Designing an antibody Fv against UPF0147 protein EF806_02545

The target is UPF0147 protein EF806_02545 from Euryarchaeota: MMSTKEETIRECVDIIEKIIADASVPKNIRRVVGEVRSNILDESKDIPMRATMAISLLEEISSDSNMPLPTRTKIWEVISLLETISVD

The starting template, numbered sequentially along each chain, is: VH: EVQLVQSGPELKKPGASVKVSCKASGYNFTAYYMNWVRQAPGQGLEWMGWIFPGNSQTTYADDFKGRFVFSLDTSVSTAYLQISSLKAEDTAVYYCERMPGGDNWGQGTLVTVSS VL: DIQVTQSPSSLSASVGDRVTITCITSTDISYYLNWYQQKPGKVPKLLISGASLLRPGVPSRFSGSGSGTDFTLTISSLQPEDVATYYCLQLYDDPLTFGQGTKVEIK

A model of the two together, with the target as the first chain:
């Protein structure tokens, strides 16, 4: 049975996979989001650490003022979920 | 933790100006849009626009082009809403909100404009 | 600009009733719609993001559905603490647009 934090990770991964699969999302953003997926799933680190590292990566690409709003909204949704599990 | 703390209530006369502050903490201030939302007494929520602290780029909804100005002081992670030439219809609660997809609202600032 | 029409503007229901609130948008906004709850005297609270994603800590009696232009917020069994005004927000394109709100009361 998954914990609430593990359920939130699954939700994040589901959104991330939709971003990666969406051809309308710029390639550089899809590439970074793939790296975020790898960090979230890295079981060598605890969940708050994974969330904090993933947020850092997502914040980096969110500084791009040319990101289309639908893309930005999906990234915001992931960040918002990760923030709920980034604390002990 | 993410927090947005707004300045206190304001009582102003028509024709005056007001500047509402929204101090952010607990996150990278330059990575997220800051939204401003108005709610007149007994009325619904209105999106006023946003400012991106990363480059100070602003977007205003049509009804808020003119007397309403968003600004920043990134050295203290603070966003500002300035309203000039205040009118009675500007009486409302003004909220700041980090990115609309999150759940991070300021507590609201009541601005009352009355003669 | 994307217009958002929310209905009903108000409703009154009994505890335990199923409540349905709708938002219809003027153009296809995919899944880029949020639902907010605002209790009297309180700041708005995000209930549902991305049309259907229930936020952590929100009771499971709340659900969202729809995509494209037609969106629904459902409360499966209305509780006294659900007395609030509910808003949808489209986040597909700026300017962002709130629905007009739906005031929910207990009979």
């Amino acid at each position: 049975m998954m914990s609430t934090k593990e359920e939130t990770i699954r939700e994040c991964v589901d959104i991330i996979e939709k971003i990666i699969a969406d051809a309308s999302v710029p390639k550089n953003i899809r590439r970074v989001v793939g790296e975020v997926r790898s960090n979230i799933l890295d079981e060598s680190k605890d969940i708050p650490m994974r969330a904090t590292m993933a947020i850092s990566l997502l914040e980096e690409i969110s500084s791009d003022s040319n990101m289309p709003l639908p893309t930005r909204t999906k990234i915001w949704e992931v960040i918002s979920l990760l923030e709920t599990i980034s604390v002990d | 933790e993410v927090q947005l703390v707004q300045s206190g209530p304001e009582l102003k006369k028509p024709g005056a100006s007001v500047k509402v502050s929204c101090k952010a903490s607990g996150y990278n201030f330059t990575a997220y849009y800051m939204n401003w939302v108005r709610q007149a007494p007994g009325q619904g929520l209105e999106w006023m626009g946003w400012i991106f602290p990363g480059n100070s780029q602003t977007t205003y909804a049509d009804d808020f082009k003119g007397r309403f100005v968003f600004s920043l002081d990134t050295s203290v992670s603070t966003a500002y809403l300035q309203i000039s030439s205040l009118k009675a219809e500007d009486t409302a609660v003004y909220y700041c909100e980090r990115m609309p997809g999150g759940d991070n609202w300021g507590q609201g600032t009541l601005v009352t404009v009355s003669s | 600009d994307i217009q958002v029409t929310q209905s009903p503007s108000s409703l009154s229901a009994s505890v335990g009733d199923r409540v349905t609130i709708t938002c219809i948008t003027s153009t296809d906004i995919s899944y880029y719609l949020n639902w907010y709850q605002q209790k009297p005297g309180k700041v708005p609270k995000l209930l549902i993001s991305g049309a259907s994603l229930l936020r952590p800590g929100v009771p499971s009696r709340f659900s969202g559905s729809g995509s494209g232009t037609d969106f629904t917020l459902t409360i499966s069994s209305l509780q006294p603490e659900d007395v609030a005004t509910y808003y949808c927000l489209q986040l597909y394109d700026d300017p962002l647009t709130f629905g007009q709100g739906t005031k929910v009361e207990i009979k």

All structures and binding effects here are computed predictions, not experimental measurements.

1. Q: What do VH F52N and VH N55Y do to the starting template?
A: Predicted affinity increases, and this variant becomes the template. VH Phe52 lies against target loop residues Ser63 and Ser65, whereas Asn52 hydrogen-bonds to the Ser63 backbone. The VH Ala31 backbone also gains a hydrogen bond to target Ser62. VH position 55 only grazes Ser65 before and after. A small amide probably suits this polar loop, though neither mutation is tested alone.

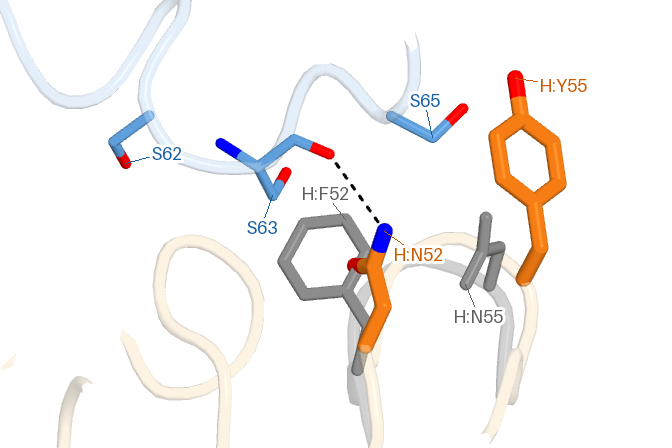
VH F52N and N55Y near target Ser62, Ser63 and Ser65, with old side chains gray, new ones orange and target residues blue. These views use one predicted model apiece and draw its polar contacts as dashes; the text goes by what most predictions agree on, which may be fewer bonds.

2. Q: How does the template respond to VH Y32P with VL Y32G?
A: The variant is a far poorer predicted binder. VH Tyr32 hydrogen-bonds to target Glu59 and contacts Trp76 and Ile79. VL Tyr32 covers target Pro70, Thr73 and Lys74, with a hydrogen bond to the lysine. The variant cannot be placed reliably on the target, plausibly because proline and glycine replace neither the rings nor their hydroxyls.

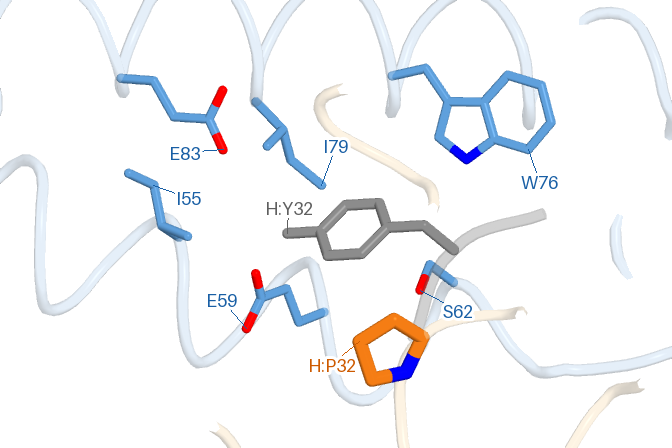
VH Y32P with target residues including Glu59, Trp76 and Ile79.

3. Q: What follows from VH R98H and VH P100V?
A: Predicted affinity decreases sharply. In the template, VH Arg98 forms a salt bridge with target Glu83, and VH Pro100 rests on target Trp76. The new contacts are uncertain. Histidine is shorter and mostly uncharged, so it probably cannot keep the bridge, while valine may reshape CDR-H3.

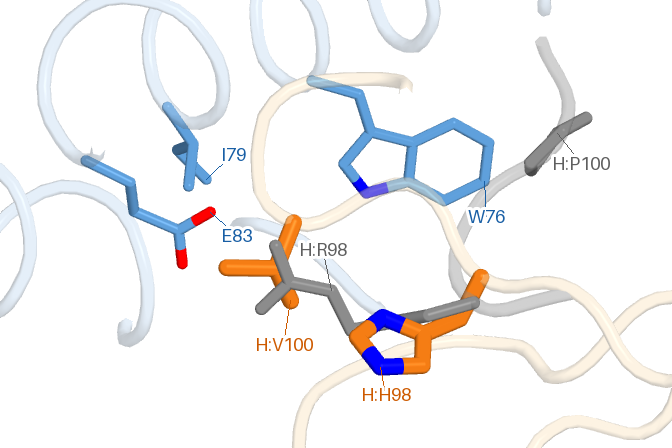
VH R98H and P100V, overlaid on the template's pose, with target Trp76, Ile79 and Glu83.

4. Q: How do VH N28T and VH M99P fare?
A: The pair is computed to be strongly unfavorable. VH Thr28 hydrogen-bonds to target Glu59, which Asn28 hardly reaches. VH Pro99 contacts target Trp76 as methionine does, and VH Pro100 gains contact with target Ser80. These contacts do not explain the loss, though consecutive prolines may strain the loop.

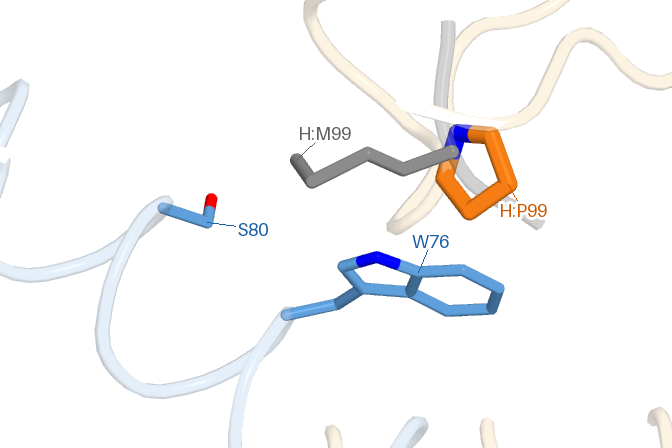
VH M99P beside target Trp76 and Ser80.

5. Q: What is the effect of VL S49E with VL R55G?
A: The result is a much poorer predicted binder, with no dependable binding geometry. In the template, VL framework residue Ser49 hydrogen-bonds to target Glu77, while VL Arg55 hydrogen-bonds to target Ser80 and leans on Leu81. The new glutamate may repel Glu77, and glycine has no side chain to take over from arginine.

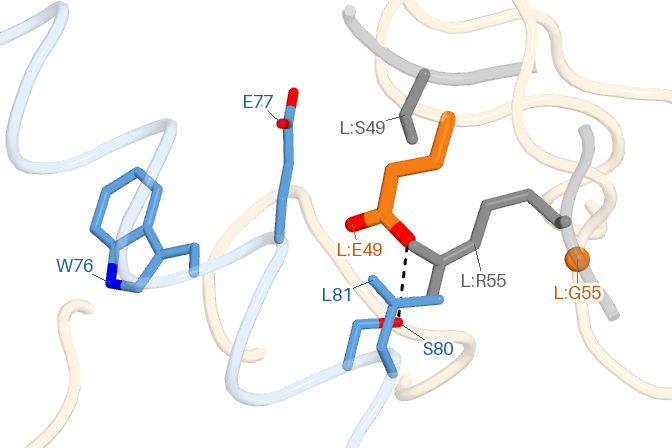
VL S49E and R55G with target Trp76, Glu77, Ser80 and Leu81.

6. Q: What happens with VL R55H and VL D93S?
A: Predicted affinity is about unchanged, and the template stays. VL His55 gives up arginine's contacts, only brushing target Ser80 and Thr84, but VL Pro56 gains packing against Thr84, which may compensate. VL position 93 remains at the fringe of target Leu69. The hydrogen bond to Ser80 thus appears dispensable in this setting.

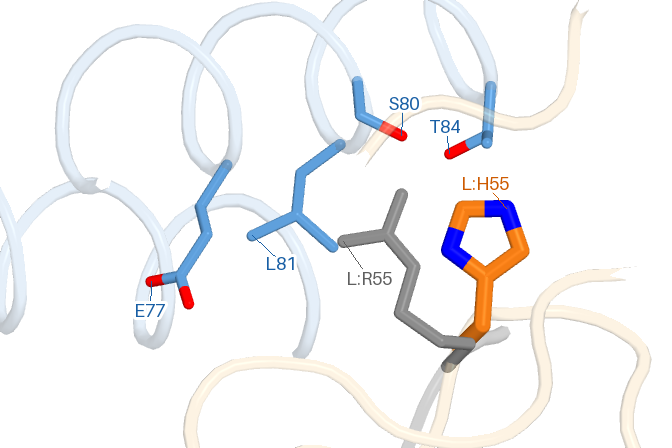
VL R55H near target Glu77, Ser80, Leu81 and Thr84.

7. Q: How does a variant with VH Y33Q and VL Y92W compare?
A: Its predicted affinity decreases greatly. VH Tyr33 sits against target Arg72 and Trp76, and VL Tyr92 against target Pro70. The variant's own contacts are unresolved. Glutamine may offer too little flat surface, or tryptophan may be too bulky beside Pro70.

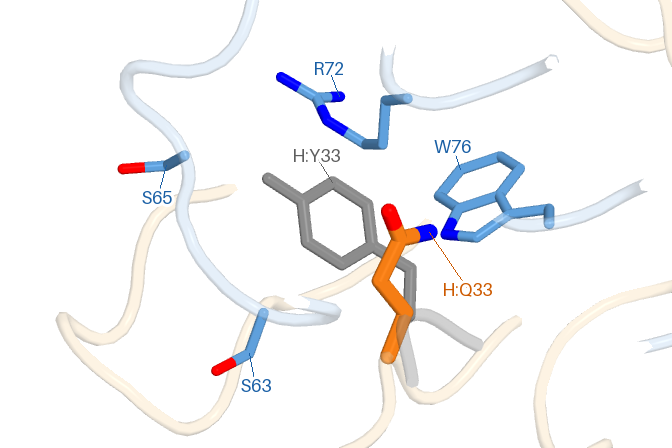
VH Y33Q with target Ser63, Ser65, Arg72 and Trp76.

8. Q: What do VH Y32D and VL S49D do together?
A: They are computed to be highly unfavorable. No trustworthy complex emerges, so the explanation rests on the template. VH Asp32 would replace a ring that contacts target Glu59, Trp76 and Ile79, and VL Asp49 would replace the hydrogen-bond partner of target Glu77. Each puts an acid near an acid, making repulsion a likely contributor.

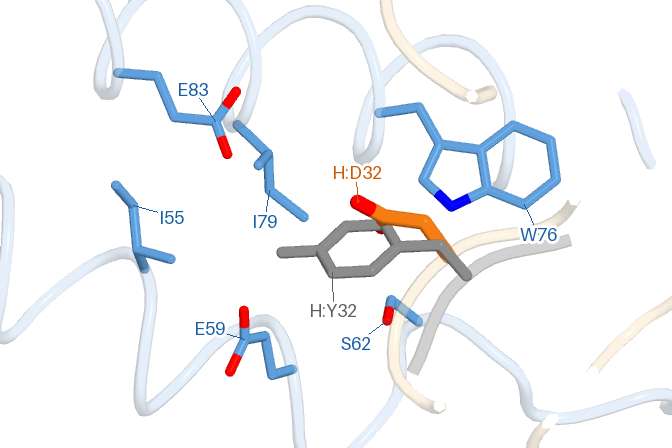
VH Y32D, overlaid on the template's pose, with target residues including Glu59, Trp76 and Ile79.

9. Q: What comes of VH Y33F with VL D93S?
A: This is a better predicted binder, and both mutations enter the template. VH Phe33 keeps tyrosine's packing against target Arg72 and Trp76, suggesting that the ring suffices without its hydroxyl. VL Ser93, like aspartate, scarcely meets target Leu69. The unchanged contacts leave the gain unexplained, and trial 6 does not isolate D93S either.

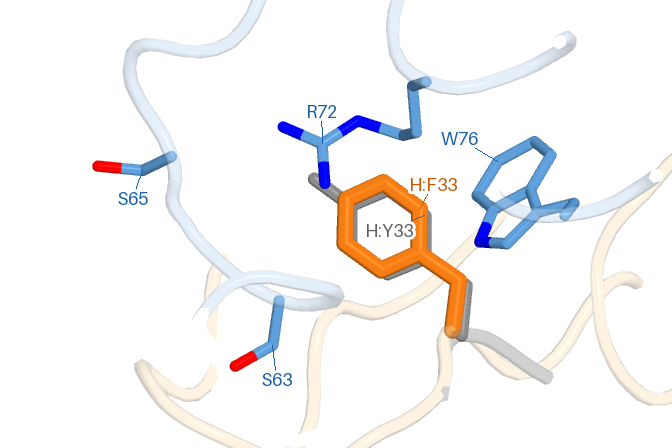
VH Y33F with target Ser63, Ser65, Arg72 and Trp76.

10. Q: How do VL G50A and VL R55K affect the template?
A: Predicted affinity decreases steeply. VL Lys55 loses arginine's hydrogen bond to target Ser80 and only skims Leu81, while VL Leu53 comes away from target Glu11 and Leu81. VL position 50 has marginal contact with target Glu77 either way, but the added methyl could shift CDR-L2.

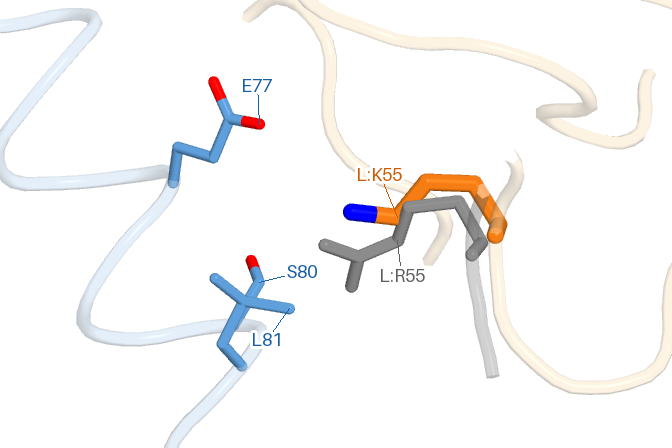
VL R55K near target Glu77, Ser80 and Leu81.

11. Q: What is the outcome of VL Y31D with VL D94L?
A: The pair is computed to be strongly favorable and is carried into the template. VL Tyr31 lies against target Lys18 and Lys74, whereas Asp31 forms salt bridges with both. VL Leu94 packs against target Leu69, which Asp94 hardly touches. Both matches plausibly help, one pairing opposite charges and the other joining nonpolar surfaces.

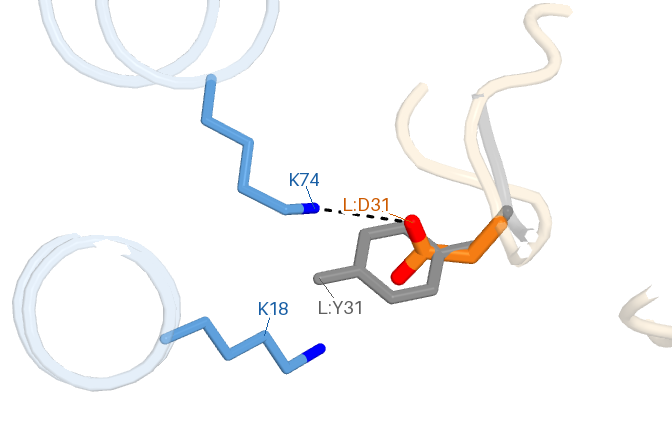
VL Y31D beside target Lys18 and Lys74.

12. Q: Where do VL L53F and VL R55K lead?
A: They give a poorer predicted binder. VL Phe53 keeps leucine's contacts with target Glu11 and Leu81. VL Lys55, however, has only a glancing approach to target Ser80 and Leu81, and VL Pro56 loses target Thr84. As in trial 10, lysine may substitute poorly for arginine, though the accompanying mutation could also be responsible.

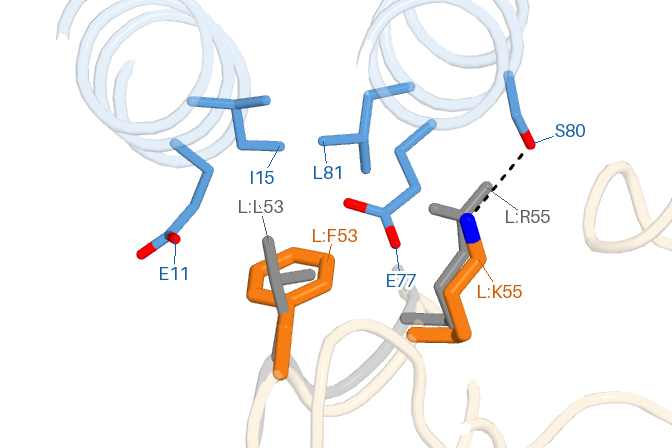
VL L53F and R55K with target residues including Glu11, Ser80 and Leu81.

13. Q: What results from VH W50Q and VH N104Y?
A: Predicted affinity decreases. VH Trp50 spans target Leu69 and Trp76, while Gln50 makes no lasting target contact. VH position 104 stays peripheral to target Glu83. Losing the indole's broad nonpolar surface is the likelier cause, although the trial does not separate the two mutations.

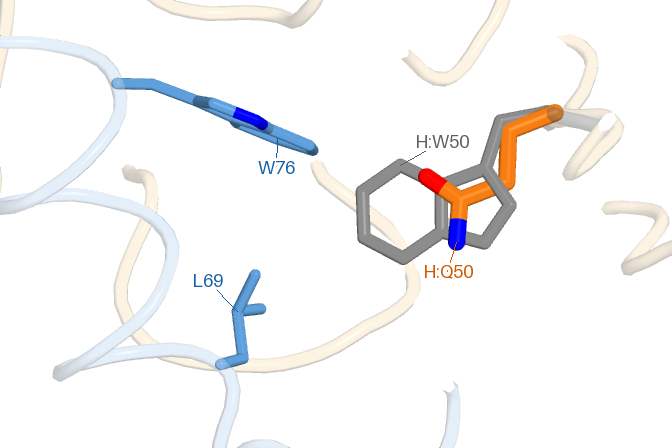
VH W50Q beside target Leu69 and Trp76.

14. Q: How does the combination of VL Y32D and VL L91Y perform?
A: It is computed to be very unfavorable. VL Asp32 trades tyrosine's packing across target Pro70, Thr73 and Lys74 for a salt bridge to Lys74, and VL Asp31 loses its own bridge to that lysine. VL Tyr91 still contacts target Thr73 but lacks the backbone hydrogen bond of Leu91, and VL Tyr92 leaves Pro70. The new bridge seems merely to replace an existing one while other contacts are lost.

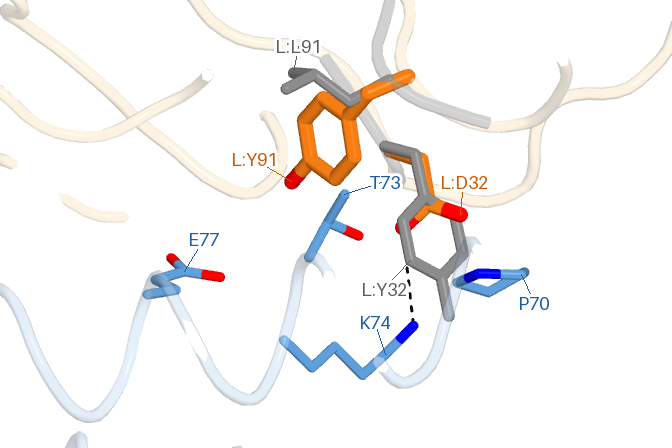
VL Y32D and L91Y with target Pro70, Thr73, Lys74 and Glu77.

15. Q: What about VH N52D with VL S49Q?
A: The pair is computed to be roughly neutral, so the template is kept. VH Asp52 loses asparagine's hydrogen bond to the target Ser63 backbone, but VH Gln57 takes it over and also engages target Ser65 and Arg72. VL Gln49 contacts target Glu77 and Leu81 without serine's hydrogen bond, while VL Arg55 loses Leu81. Gains and losses appear to cancel.

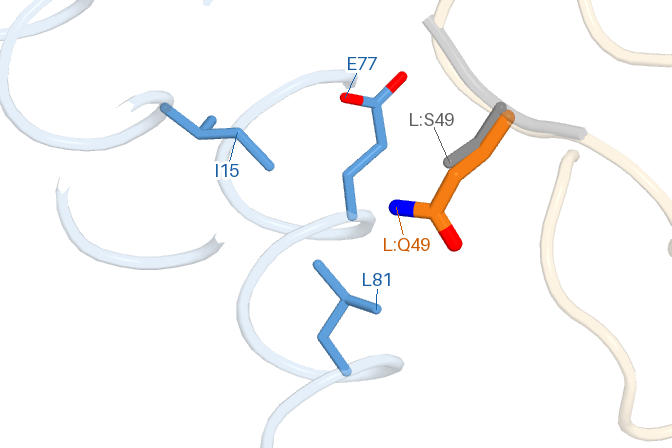
VL S49Q near target Ile15, Glu77 and Leu81.

16. Q: What does pairing VH M99L with VL Y32D do?
A: It yields a far poorer predicted binder. VH Leu99 retains methionine's contact with target Trp76. VL Asp32 bridges to target Lys74 and touches Thr73 but no longer covers Pro70. Elsewhere, VH Asn52 and VL Leu53 gain packing with target Ser63 and Glu77 respectively, and VL Pro56 loses target Leu81. Together with trials 2 and 14, this suggests that the VL Tyr32 ring matters, though it is never changed alone.

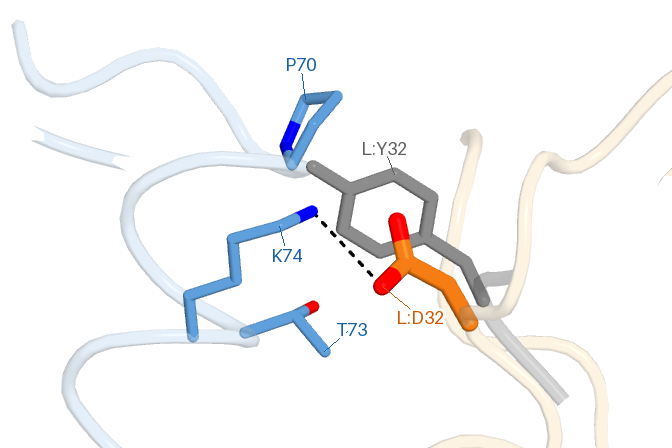
VL Y32D with target Pro70, Thr73 and Lys74.

The best design is the template from trial 11, a far better predicted binder than the start. It carries VH Y33F, F52N and N55Y, and VL Y31D, D93S and D94L: VH: EVQLVQSGPELKKPGASVKVSCKASGYNFTAYFMNWVRQAPGQGLEWMGWINPGYSQTTYADDFKGRFVFSLDTSVSTAYLQISSLKAEDTAVYYCERMPGGDNWGQGTLVTVSS VL: DIQVTQSPSSLSASVGDRVTITCITSTDISDYLNWYQQKPGKVPKLLISGASLLRPGVPSRFSGSGSGTDFTLTISSLQPEDVATYYCLQLYSLPLTFGQGTKVEIK

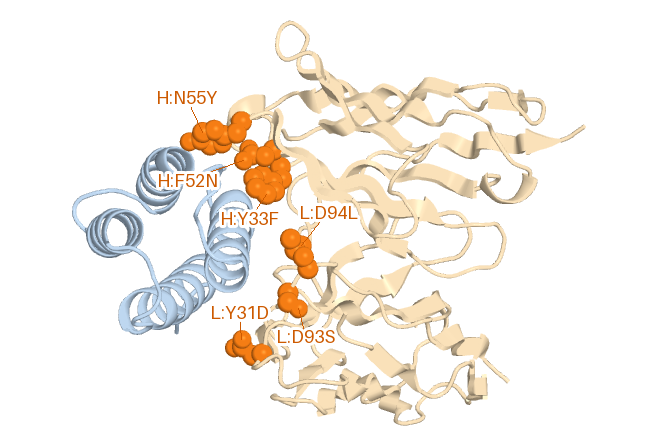
The final complex, with the target pale blue, the binder pale orange and side chains that differ from the start as orange spheres.

Although paired mutations leave individual roles inferred, the predictions favor a nonpolar core around target Trp76, built from VH Phe33, Trp50, Met99 and Pro100, with VL Leu94 against target Leu69. They also favor tyrosine at position 32 of both chains: VH over target Glu59 and Ile79, and VL over target Pro70, Thr73 and Lys74, supported by VL Leu91 and Tyr92.

Around this core, they favor complementary polar groups: an acid at VL 31 for target Lys18 and Lys74, arginine at VH 98 for target Glu83, a hydrogen-bond partner such as VH Asn52 for the target Ser63 backbone, and a neutral polar residue at VL 49 for target Glu77. At VL 55, designs with arginine or histidine fare better than those with lysine or glycine. The predictions argue against placing acids beside target Glu59 or Glu77, altering VH 98 to 100, or giving up the VL Tyr32 ring for a salt bridge to a lysine that already has a partner.